The target was a DUF3509 domain-containing protein from Halopseudomonas.

Target sequence: MIRLTAVSQQLLAHQLKSPGSFLTVLQRHTGERIRALLTTERQGDRISLTLRAHGTVNSTSLPAKQAETTLKRRAQRWIEDCANGRLECAA

Starting minibinder sequence: SSPEEEWERLYIAMTPAEKAIFEEIRRVNMRFGNKLHKNPRLSAKENRDAIRAFSEIKEKVKKLPPSKMAGEWSRELEDSIFDYEERLAAQ

Predicted starting complex, target first:
Amino acid sequence: MIRLTAVSQQLLAHQLKSPGSFLTVLQRHTGERIRALLTTERQGDRISLTLRAHGTVNSTSLPAKQAETTLKRRAQRWIEDCANGRLECAA
Amino acid sequence: SSPEEEWERLYIAMTPAEKAIFEEIRRVNMRFGNKLHKNPRLSAKENRDAIRAFSEIKEKVKKLPPSKMAGEWSRELEDSIFDYEERLAAQ
């Protein structure tokens, strides 16, 4: 199982508020680190997320109008699903 | 409560000194994330700049009172420095 590091989880809330590209770090339970680039963009009432890692690109869109904790939790789940290969990607 | 909710409460309770360090981590992470987005292969100078920037933040974290958050920040900063050192050595 692959999860965001604690620091990347801390940064995610701010990354969802500010457009840009951010180095995002995930970690296997074994300790192996996986680096990805998360790009966030506000598009009206939605937030676009793009995750780039080693030859793959995945994208999604989340409603911006929701509790910050819910938005962060949904984004984190999506990022981790991408890293674990569990997505039917729309991109 | 979940581990994600525990970390959120810690972030809300940060002191001004901790918030300043967190903002530095965020800014440096975004600066080099943006550079990686534009050019996946950073120059030797860019790798050295990243090492310097993260190292300066790590020294500030060392001055904080011991805490779970400071420990996680220090570990993530060490890992980031190591990654850029590896990139530099591979050139």

All structures and outcomes described here were predicted by a model, and none was measured in an experiment.

The first mutant, E72S, changed a glutamate in binder helix 4 that only grazed target Ala6 and Val7. In the prediction, E72S likely disfavored complex formation. The serine kept just a faint contact with Val7, a difference too small to explain the result.

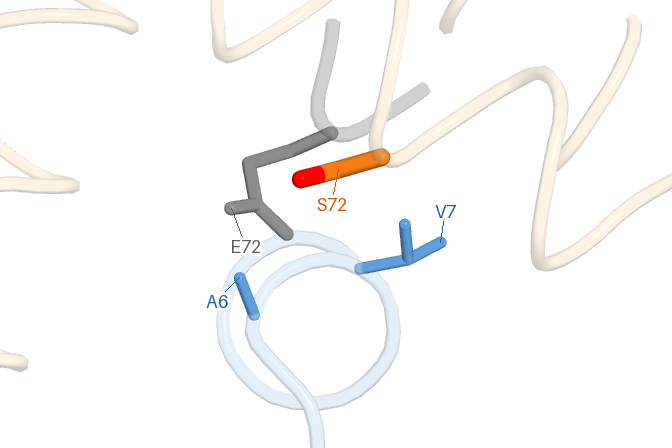
E72S near target Ala6 and Val7, with the old side chain gray, the new one orange and target residues blue. Dashes in these pictures mark polar contacts in a single prediction; the text counts only contacts that most of the models share.

L36Y replaced a leucine in binder helix 2 that rested against target Leu23 and Leu37. This entry was a predicted regression from the running best. The mutant could not be placed reliably on the target. Perhaps a patch that suited leucine could not accommodate a larger ring with a polar tip.

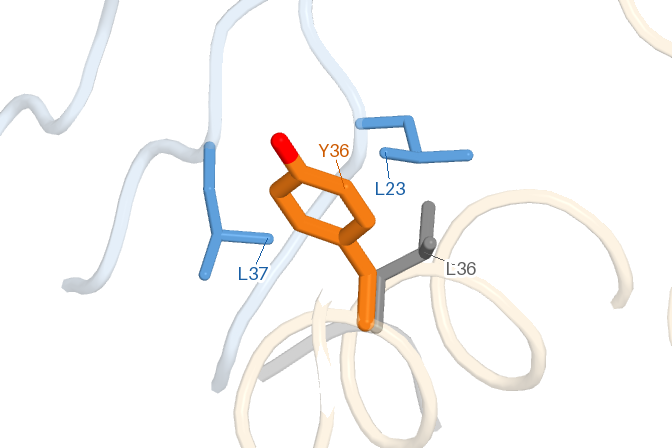
L36Y beside target Leu23 and Leu37.

G33A added a methyl group in binder helix 2, where the glycine brushed target Ser21, Phe22, Leu23 and Leu37. Per the model, G33A probably impaired recognition of the target. The alanine packed against Ser21 and Phe22, and binder Arg75 met target Arg33. Added contact need not help: even a methyl may have crowded the helix against the target strand.

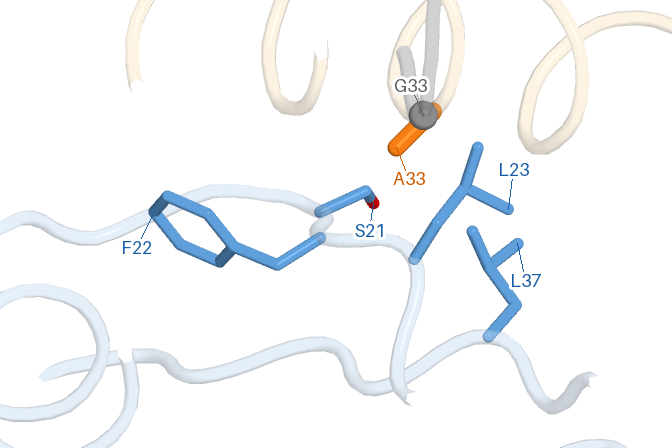
G33A with target Ser21, Phe22, Leu23 and Leu37.

N29E changed an asparagine in binder helix 2 that hydrogen-bonded to the backbone of target Leu23. The change was expected to lower affinity sharply. No dependable arrangement of the complex emerged. Asparagine can both donate and accept hydrogen bonds, whereas the longer, charged glutamate only accepts, so it plausibly matched that backbone poorly.

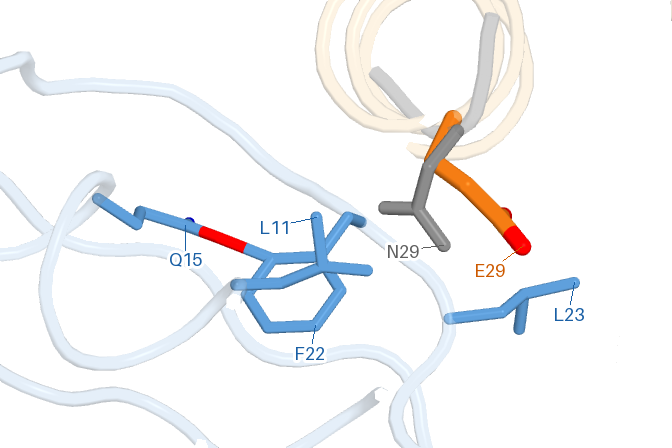
N29E among target Leu11, Gln15, Phe22 and Leu23.

E4N altered a glutamate in binder helix 1 that hydrogen-bonded to target Gln76. The mutant's predicted binding paralleled that of the running best, and the change was not kept. The asparagine lost the bond and only skimmed target Lys72, suggesting that the bond had contributed little.

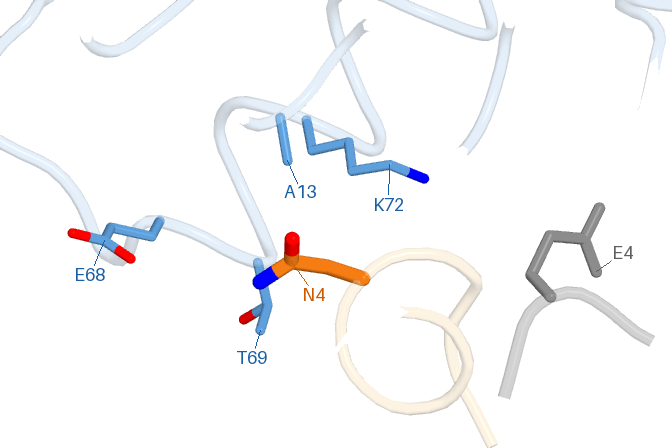
E4N near target Ala13, Glu68, Thr69 and Lys72, with the old binder laid onto the new pose.

G33R returned to the binder glycine lying close to target Ser21, Phe22, Leu23 and Leu37. For this mutant, modelled binding deteriorated severely, and its position on the target was uncertain. Together with the milder loss from alanine, this suggested that there was little room for any side chain.

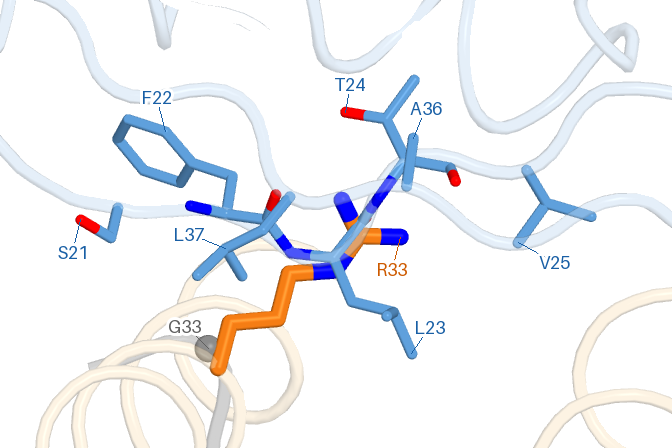
G33R laid onto the earlier design's pose, with target Ser21 through Val25, Ala36 and Leu37.

E76L replaced a glutamate in binder helix 4 that hydrogen-bonded to target Thr5, lay against Val7 and formed a salt bridge with Arg33. As computed, it likely left complex formation unaffected, and it was set aside. The leucine packed against target Val7 and Val25, while binder Asn29, Trp73 and Arg75 gained packing with target Leu23, Val7 and Arg33, respectively. The new packing may have offset the lost polar bonds.

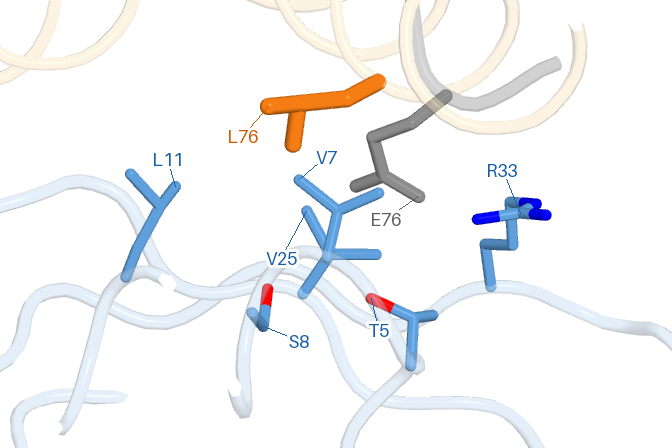
E76L with target Thr5, Val7, Ser8, Leu11, Val25 and Arg33.

M69F changed a methionine in binder helix 4 that made slight contact with target Gln10. The prediction put this entry far behind the running best and gave no trustworthy complex. So slight a contact did not explain the loss, although a rigid ring might have disturbed the binder's own packing.

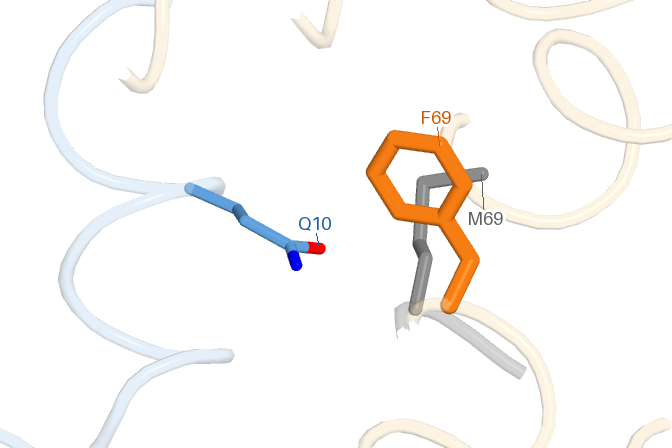
M69F laid onto the earlier design's pose, near target Gln10.

F22N replaced a phenylalanine in binder helix 2 that sat against Gln10, Leu11 and His14 of a target helix. According to the model, it probably impaired recognition greatly. The mutant's placement remained unresolved. A small polar amide presumably could not cover the surface that the hydrophobic ring had buried.

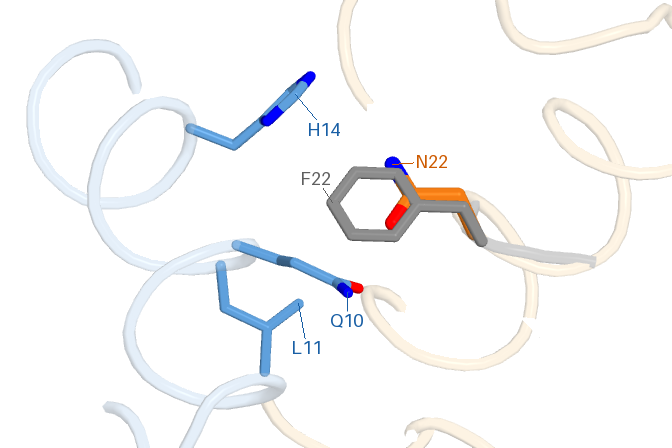
F22N laid onto the earlier design's pose, with target Gln10, Leu11 and His14.

W73M exchanged a tryptophan in binder helix 4 that hydrogen-bonded to target Gln10. It was expected to raise affinity, and the mutant replaced the starting design as the running best. The methionine only grazed target Val7, but binder Phe22, Arg26 and Asn29 gained packing with target Val7, Phe22 and Leu23, respectively. Binder His37 lost its packing with target Ser21. A slimmer, flexible side chain may have let helix 2 settle more favorably.

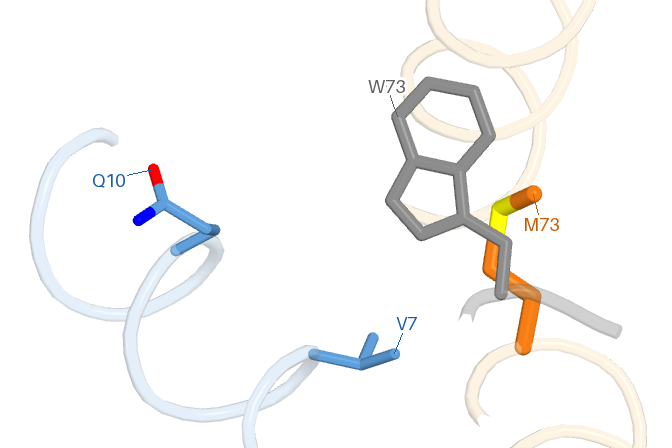
W73M beside target Val7 and Gln10.

M30Q, made on the W73M background, changed a methionine in binder helix 2 that leaned on target Phe22. In predicted binding, the mutant underperformed the running best. The glutamine merely brushed target Ser21 and Phe22, and binder Glu72 traded a salt bridge with target Arg33 for packing against Ala6. The aromatic ring probably preferred a nonpolar neighbor.

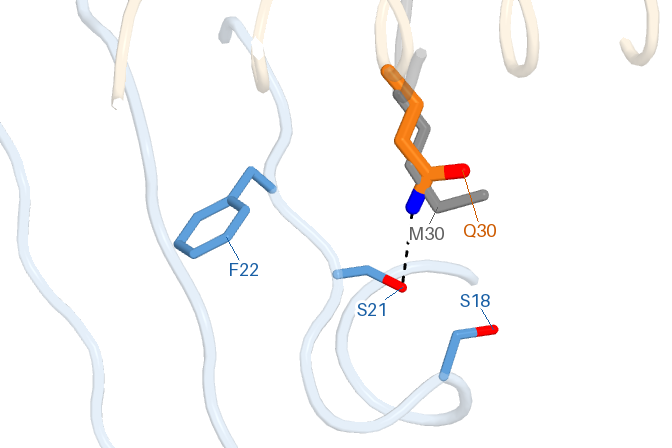
M30Q with target Ser18, Ser21 and Phe22.

N34D altered an asparagine in binder helix 2 that hydrogen-bonded to the backbone of target Ser21. For this mutant, computed binding probably deteriorated. The aspartate still bonded to that backbone, and binder Trp7 gained packing with target Gln10. However, binder Asn29 lost its packing with target Leu23, and binder Glu72 lost its salt bridge to target Arg33. A charge here may have been costly to bury.

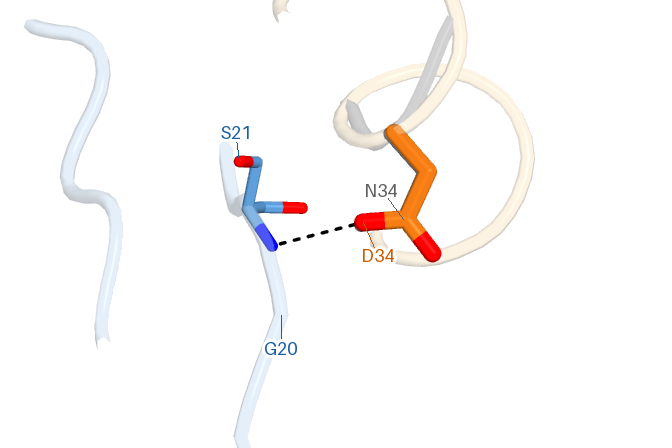
N34D beside target Gly20 and Ser21.

W7A trimmed a tryptophan in binder helix 1 that lay against target Ala6 and Gln9. It was predicted to favor complex formation strongly, and W7A/W73M became the running best. The alanine packed against the same residues, while binder Leu36 and Tyr84 gained packing with target Leu23. The bulky indole had perhaps kept the rest of the binder from seating well.

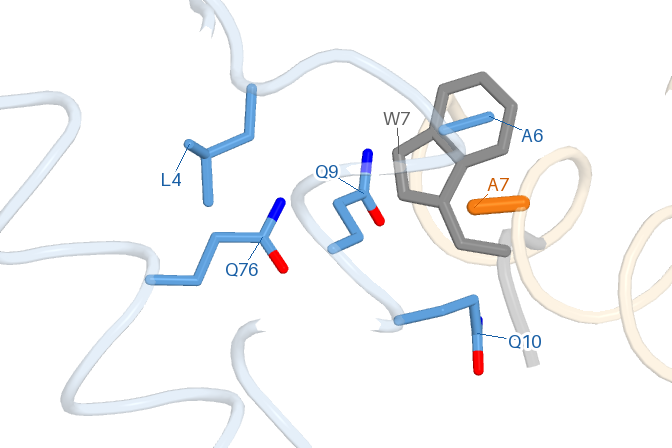
W7A among target Leu4, Ala6, Gln9, Gln10 and Gln76.

S80I replaced a serine in binder helix 4 that had no consistent contact with the target. This entry was a predicted improvement on the running best and was carried forward. The isoleucine lightly touched target Leu23 and Val25, while binder Arg26 lost its packing with target Phe22. Extra hydrophobic cover for the strand may have helped, though such light contacts were only a partial explanation.

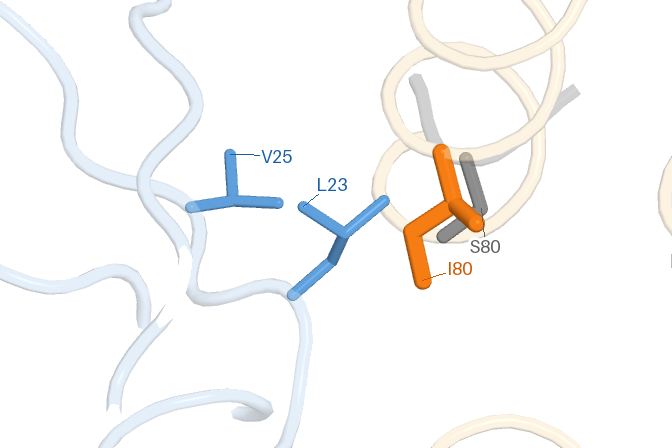
S80I near target Leu23 and Val25.

E8N, made on W7A/W73M/S80I, changed a glutamate in binder helix 1 that hydrogen-bonded to target Gln10. Per the model, it probably left recognition intact, and it was not retained. The shorter asparagine hardly reached Gln10, so this bond appeared dispensable.

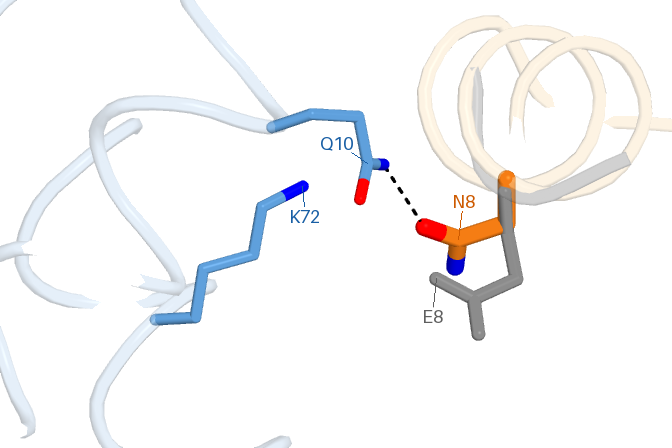
E8N with target Gln10 and Lys72.

E23Y replaced a glutamate in binder helix 2 that skimmed target His14. It was expected to leave affinity about the same, and the running best stood. The tyrosine packed against His14, but with binder Phe22 and Arg26 already there, more cover may have added little.

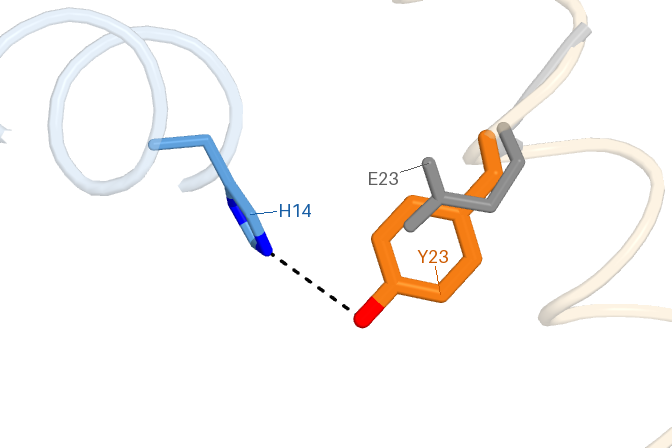
E23Y beside target His14.

The overall best design was W7A/W73M/S80I, whose predicted binding was far better than that of the start and whose interface was modelled with confidence.

Final sequence: SSPEEEAERLYIAMTPAEKAIFEEIRRVNMRFGNKLHKNPRLSAKENRDAIRAFSEIKEKVKKLPPSKMAGEMSRELEDIIFDYEERLAAQ

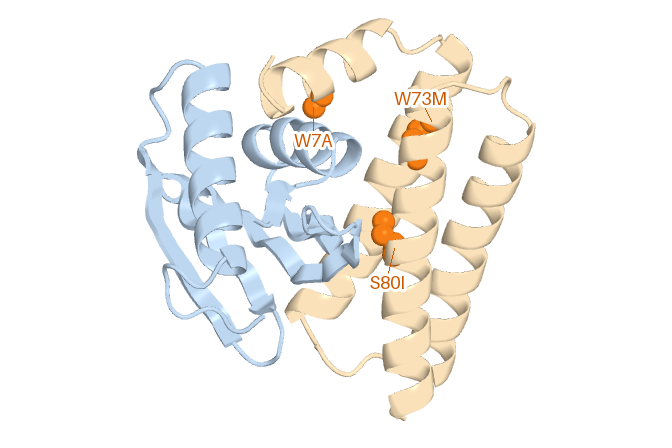
The final complex, with the target pale blue, the binder pale orange and the side chains changed by W7A/W73M/S80I as orange spheres.

Taken together, the predictions favored a binder anchored by helix 2. They called for an aromatic ring at binder position 22 against target Val7, Gln10, Leu11 and His14, and for neutral asparagines at 29 and 34 bonded to the backbone of target Leu23 and Ser21. Around these, they preferred nonpolar methionine at binder position 30, glycine at 33 and leucine at 36.

On the other helices, they favored a small residue at binder position 7, flexible methionines at 69 and 73, glutamate over serine at 72, and a hydrophobic residue at 80. Binder Asp79, Asp83 and Glu86 formed salt bridges with target Arg35, and Asp79 also with Arg33, although no mutant tested them. Binder positions 4, 8, 23 and 76 each tolerated the one change tried. The predictions argued against adding a side chain at binder position 33, placing bulky rings at 7, 36, 69 or 73, making 22 or 30 polar, and putting negative charge against the target backbone at 29 or 34.